User: The target is an Ig-like domain-containing protein from Streptomyces, possibly just one domain of it: MLLLLELAAHTLTDLVVWVGGKALDRSLSARRVAAFRRGETVRLRCRYRLGAQAPAMRRGTLALSRSGAELRPGGGSAGVRLAGPVSAVSGGGRGGTSLSCTAVPEGGGGTPVEVLLTTWDVELVRLVAGTVSGRR

The starting binder is a nanobody, numbered sequentially along its chain: QVQLVESGGGLVQAGGSLRLSCAASGSISNIDFGGWYRQAPGKQRELVAAILGGTILKYADSVKGRFTLSRDNAKNTVYLQMNSLKPEDTAVYYCNVLADGDYWGQGTQVTVSS

Backbone model:
């Protein structure tokens, strides 16, 4: 009796966390897409790795607008423009979706960047990819 | 004007296979995003499969293990190989491509008879 109840509770907890996380992700992603279509700047928390040799991802914010995508390290307002081509990296599961693209500083040149978005929603990922590539 | 041309749809018996193709009718730059969506009568359009760059982004749970999305960069073409087809796969299938623009096909009918 007690062991069966504990197994059932554990199973229900895992299901609630899994279903709740996907439903919340979908709802938040839909609101962000709608805001972007209204012409608002959409801000997504992310982690990123700038350069092939970076040892760990850092916290940042991805700002999306009709004028493009900007990666903003930490809590600062200064950032770097992102450019395509964009590819998905092995993401998914626990962390979200990782994208590979290029960071383009104002002085020119390009640096590879991997950006981990905390979403699995394909329509939001598509919007990010299009904005990074210079497409709506 | 660039348009996407979907091909490969049609009528097939349950358990059969089809391969859908999505190609631009004119010059198009490299594809960043390729996706297939489907809409059955009376239902909302749903994502079937998506690829971003050279990496599969997602398959719908209902098609995992049966459908394979791929792309041919040289031809700027996105393919959906559909195996072990079921009557519930019956729908109009739409291609979406994000390249130098955001392009959608007109749709191709897939009908799977029992």

Where do they meet?

Model: The nanobody's three CDR loops and some framework residues cover the target's helical stretch from V122 to S133, the nearby R135, and a strand with its flanking loops from V86 to G92. All structures and binding effects here are computed, not measured.

User: In CDR2, L52 touches target V86, S87, A88 and A129, T55 hydrogen-bonds to target A88, and K58 rests on target V122. Is binding enhanced by L52I/T55H/K58V?

Model: No, it is predicted to be diminished, and the mutant has no reliable pose. Three contact residues change together, so none can be singled out.

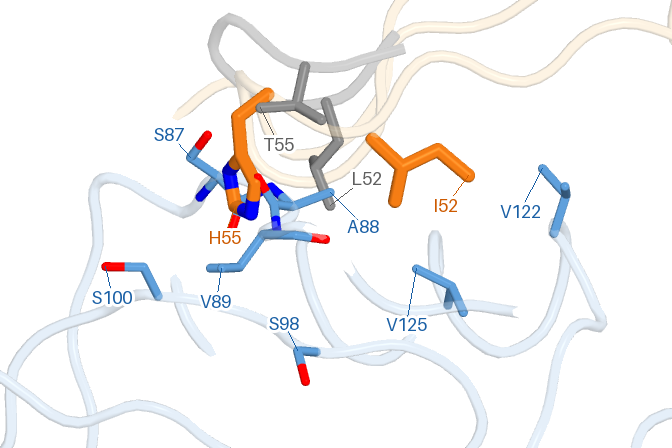
L52I and T55H laid onto the earlier pose near target S87, A88 and V122, with old side chains gray, new ones orange and target residues blue. These views use one predicted model apiece and draw its polar contacts as dashes; the text follows the consensus of the predictions, so the two can differ.

User: G53 grazes target V86 and S87, and G54's backbone hydrogen-bonds to that serine. Would G53H/G54N/K58V lose grip?

Model: Yes, its predicted grip loosens, with no trustworthy placement. Losing two glycines may strain the loop, though K58V could also contribute.

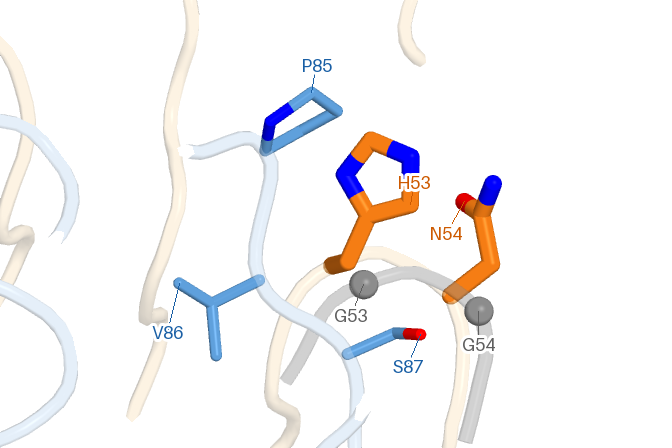
G53H and G54N beside target P85, V86 and S87.

User: L52 and G54 meet the target's strand, while L98 in CDR3 leans on target R135. Is complex formation favoured or disfavoured by L52W/G54R/L98Y?

Model: Disfavoured, according to the prediction, and the pose is uncertain. All three replacements are larger, so crowding is plausible.

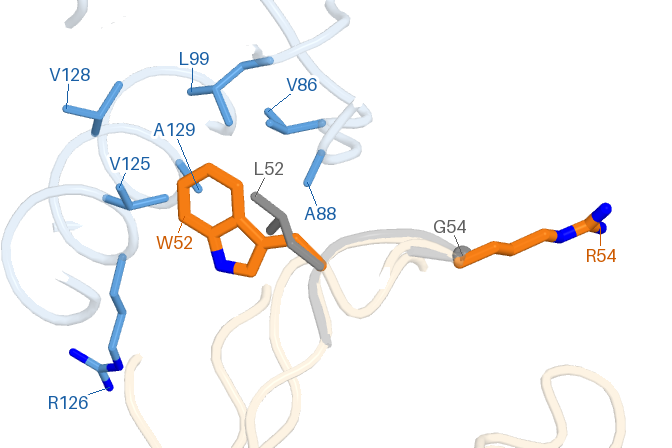
L52W and G54R laid onto the earlier pose near target V86, A88 and A129.

User: Does L98M alone, at that contact with target R135, enhance binding?

Model: No, predicted binding is diminished, without a dependable pose. Methionine is also hydrophobic, so leucine's branched, less flexible shape may matter.

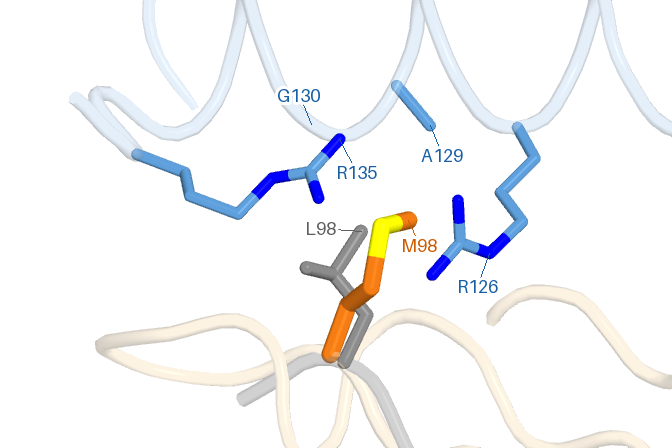
L98M near target R126, A129 and R135.

User: L52 bridges the target's strand and helix, L57 touches target V125, and G101 brushes target R135. Would L52I/L57I/G101R lose grip?

Model: Yes, its modelled grip loosens and its position is unclear. Isoleucine branches closer to the backbone and may fit differently, or the new arginine may repel the target's arginines.

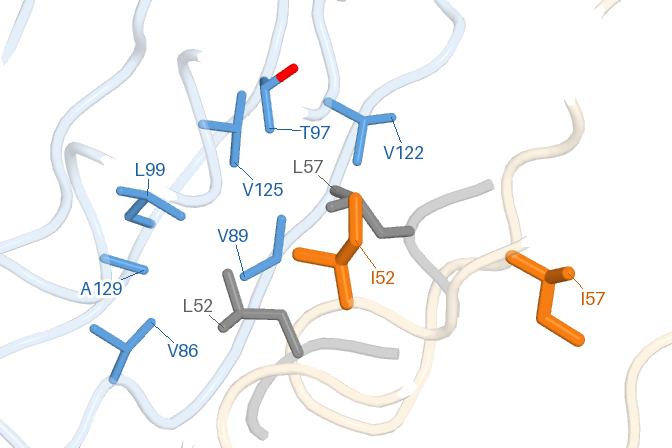
L52I and L57I near target V86, V125 and A129.

User: D102 in CDR3 forms a salt bridge with target R126. Does D102N favour or disfavour the complex?

Model: It is predicted to favour it, making this the best design so far. N102 holds target R126 through a neutral hydrogen bond. The charge seems dispensable here, though the contacts don't explain why removing it helps.

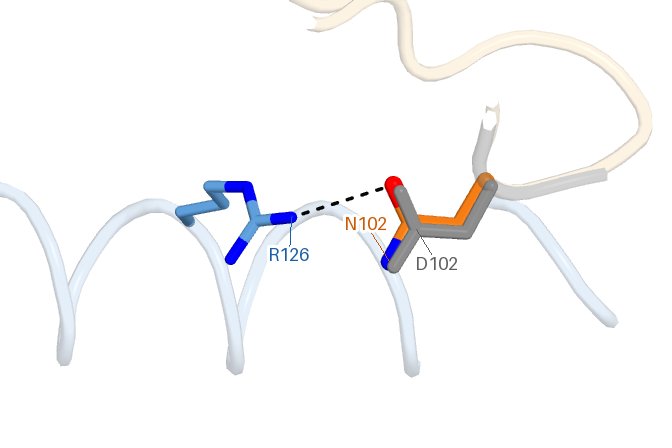
D102N beside target R126.

User: With N102 in place, G53 still skims target V86 and S87, and A99 has no stable contact. Is binding enhanced by G53Q/A99Y?

Model: No, it is predicted to be greatly diminished, with no convincing pose. Either larger side chain might disturb its loop.

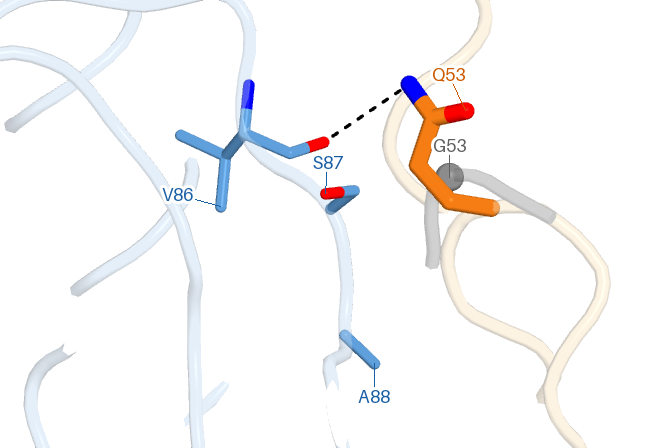
G53Q near target V86, S87 and A88.

User: D32 in CDR1 hydrogen-bonds to target S133, G101 has no lasting contact, and N102 bonds to target R126. Would D32E/G101D/N102D lose grip?

Model: Yes, its grip is expected to loosen. E32 keeps the bond to target S133, packs against target V86 and hydrogen-bonds to its backbone. D102 restores the salt bridge, and D101 finds no steady partner. These contacts don't explain the decline, though reversing the helpful D102N may contribute.

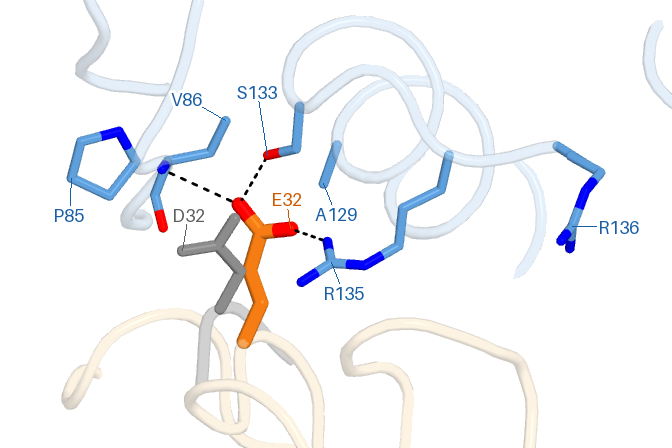
D32E near target V86, S133 and R135.

User: F33 lies against target V122 and R126, L52 against the strand and A129, and N96 hydrogen-bonds to target R126. Is the complex favoured or disfavoured by F33D/L52I/N96Y?

Model: Strongly disfavoured in the prediction, with no reliable arrangement. Placing a charge against a valine could be costly, but the other mutations may share responsibility.

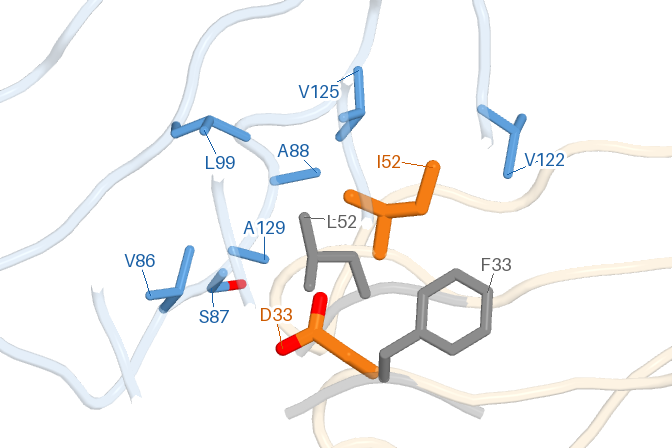
L52I and F33D laid onto the earlier pose near target A88, V122 and A129.

User: A50 lightly touches target V122, G53 borders the strand, and L57 covers target V122 and V125. Is binding enhanced by A50Y/G53E/L57R?

Model: No, predicted binding falls sharply and the pose is unresolved. Bulk and charge beside the target's two valines may spoil a hydrophobic patch, although nothing is isolated.

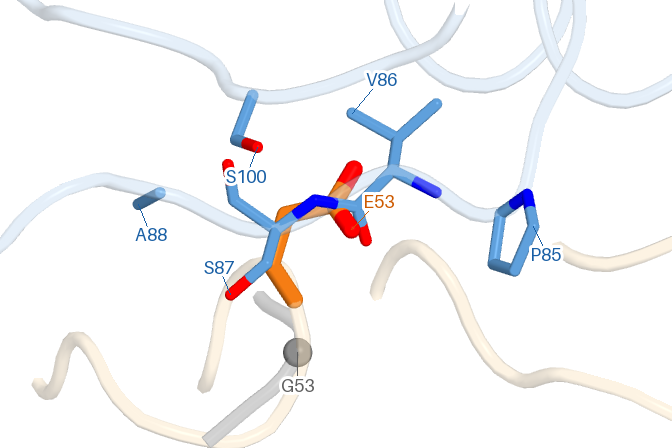
G53E laid onto the earlier pose near target V86, S87 and A88.

User: Would G53S alone, at that faint contact with target V86 and S87, lose grip?

Model: Yes, its predicted grip loosens greatly, leaving no credible pose. Even a small side chain is costly in this design, perhaps because it shifts the loop's preferred shape.

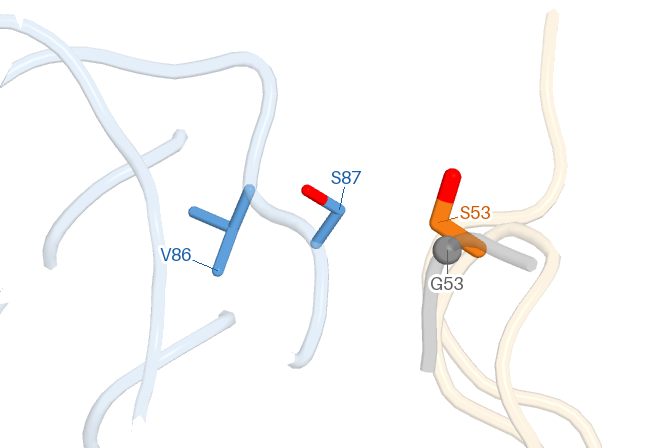
G53S beside target V86 and S87.

User: D32 bonds to target S133, and T55 both packs on target A88 and hydrogen-bonds to its backbone. Is the complex favoured or disfavoured by D32M/T55V?

Model: Favoured, by prediction, and it joins D102N in the best design so far. M32 nestles against target V86, A129 and S133. V55 keeps the packing on target A88, and G53's backbone gains a hydrogen bond to target S87. Nonpolar packing seems to outweigh the two lost hydrogen bonds, though neither mutation can take the credit alone.

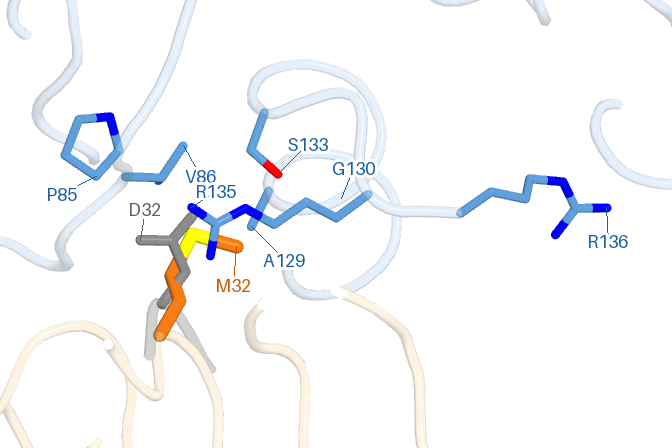
D32M near target V86, A129 and S133.

User: Now F33 contacts target V122 and R126, G53's backbone bonds to target S87, and N102 to target R126. Is binding enhanced by F33W/G53T/N102D?

Model: Yes, it is predicted to be enhanced, giving a new best design so far. W33 offers a broader ring to the same partners. T53 packs against target S87 and hydrogen-bonds to target A88's backbone, while D102 regains the salt bridge.

CDR2 appears to resettle: V55 reaches target S90 and G91, L57 also reaches G91, and L52 loses its packing on target S87 and its backbone bond to target A88. Position 53 can therefore take a side chain in this setting, but which mutation drives the gain is unknown.

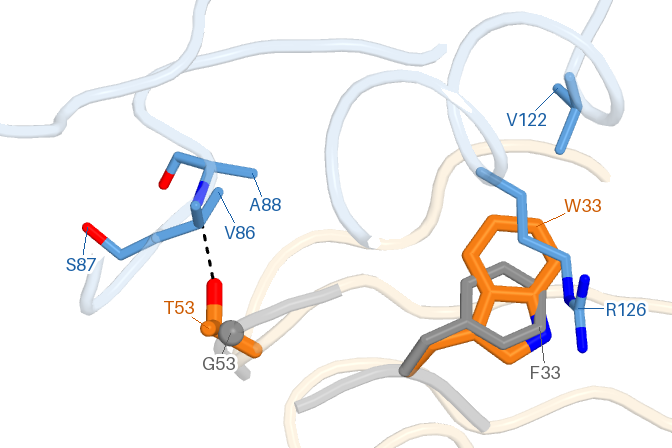
F33W and G53T near target S87, A88, V122 and R126.

User: In that design, I56 scarcely reaches target G91 and G92. Would I56L lose grip?

Model: Yes, its computed grip loosens. L56 is just as peripheral, and D100's backbone gains a hydrogen bond to target R135. The contacts don't account for the loss; isoleucine may support CDR2's shape better.

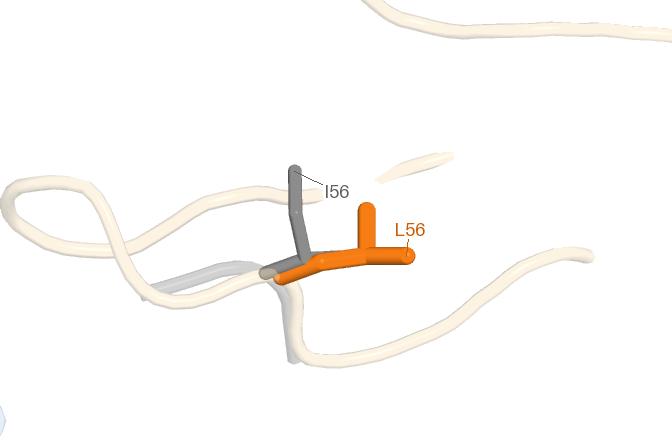
I56L, with no target residue close enough to be drawn.

User: V55 sits on target A88, S90 and G91, and D102 pairs with target R126. Is the complex favoured or disfavoured by V55Y/D102W?

Model: Heavily disfavoured in the prediction, and the nanobody adopts a different pose. Y55 hydrogen-bonds to target L50's backbone and touches target A54 and R58. W102 bonds to target G79's backbone and touches target V80, P105 and E106. The original site probably cannot accommodate one or both large rings.

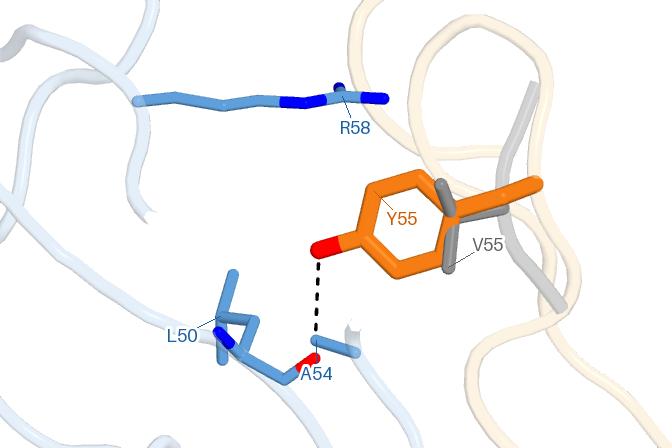
V55Y near target L50, A54 and R58, with the old binder laid onto the new pose.

User: L52 packs against target A88 and A129, while T53 touches target S87 and bonds to A88's backbone. Is binding enhanced by L52P/T53V?

Model: No, it is predicted to be much diminished, with no dependable pose. Proline restricts the backbone and valine lacks threonine's hydroxyl, so either could unsettle CDR2.

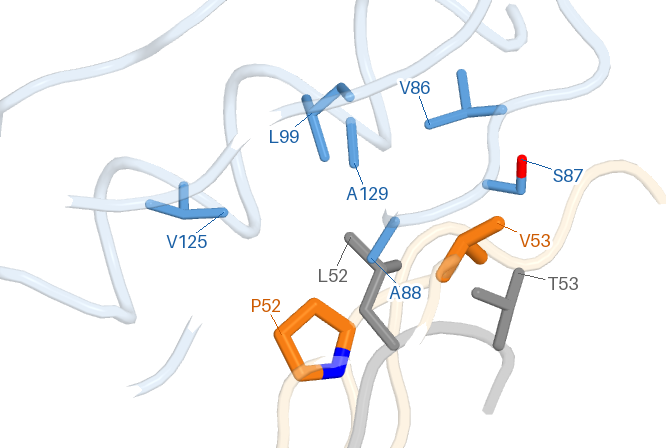
T53V and L52P laid onto the earlier pose near target S87, A88 and A129.

User: Which design is best overall?

Model: The one carrying D32M/F33W/G53T/T55V, with position 102 back to aspartate: QVQLVESGGGLVQAGGSLRLSCAASGSISNIMWGGWYRQAPGKQRELVAAILTGVILKYADSVKGRFTLSRDNAKNTVYLQMNSLKPEDTAVYYCNVLADGDYWGQGTQVTVSS

Its predicted binding is far better than the starting nanobody's, with moderate confidence in the interface.

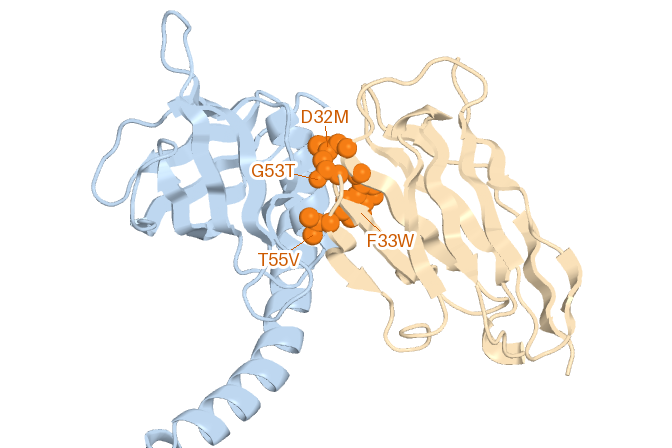
The whole final complex, with the target pale blue, the binder pale orange and side chains that differ from the start as orange spheres.

User: What does this target want from a binder?

Model: The predictions favour nonpolar cover across its helix and strand. The binder's M32 and L52 span the two, W33, L47, L57 and K58 surround target V122, and a compact V55 lies along the strand. Polar groups supply the anchors: T53 for target A88's backbone, Y37 for target E123, and N96 with aspartate or asparagine at 102 for target R126, which L98 also packs against.

The predictions argue against L98M, I56L and, in the earlier CDR2 setting, G53S. With less certainty, since these mutations come in combinations, they also favour keeping L52 and G54 and avoiding charge at 33 or 57 and large rings at 55 or 102.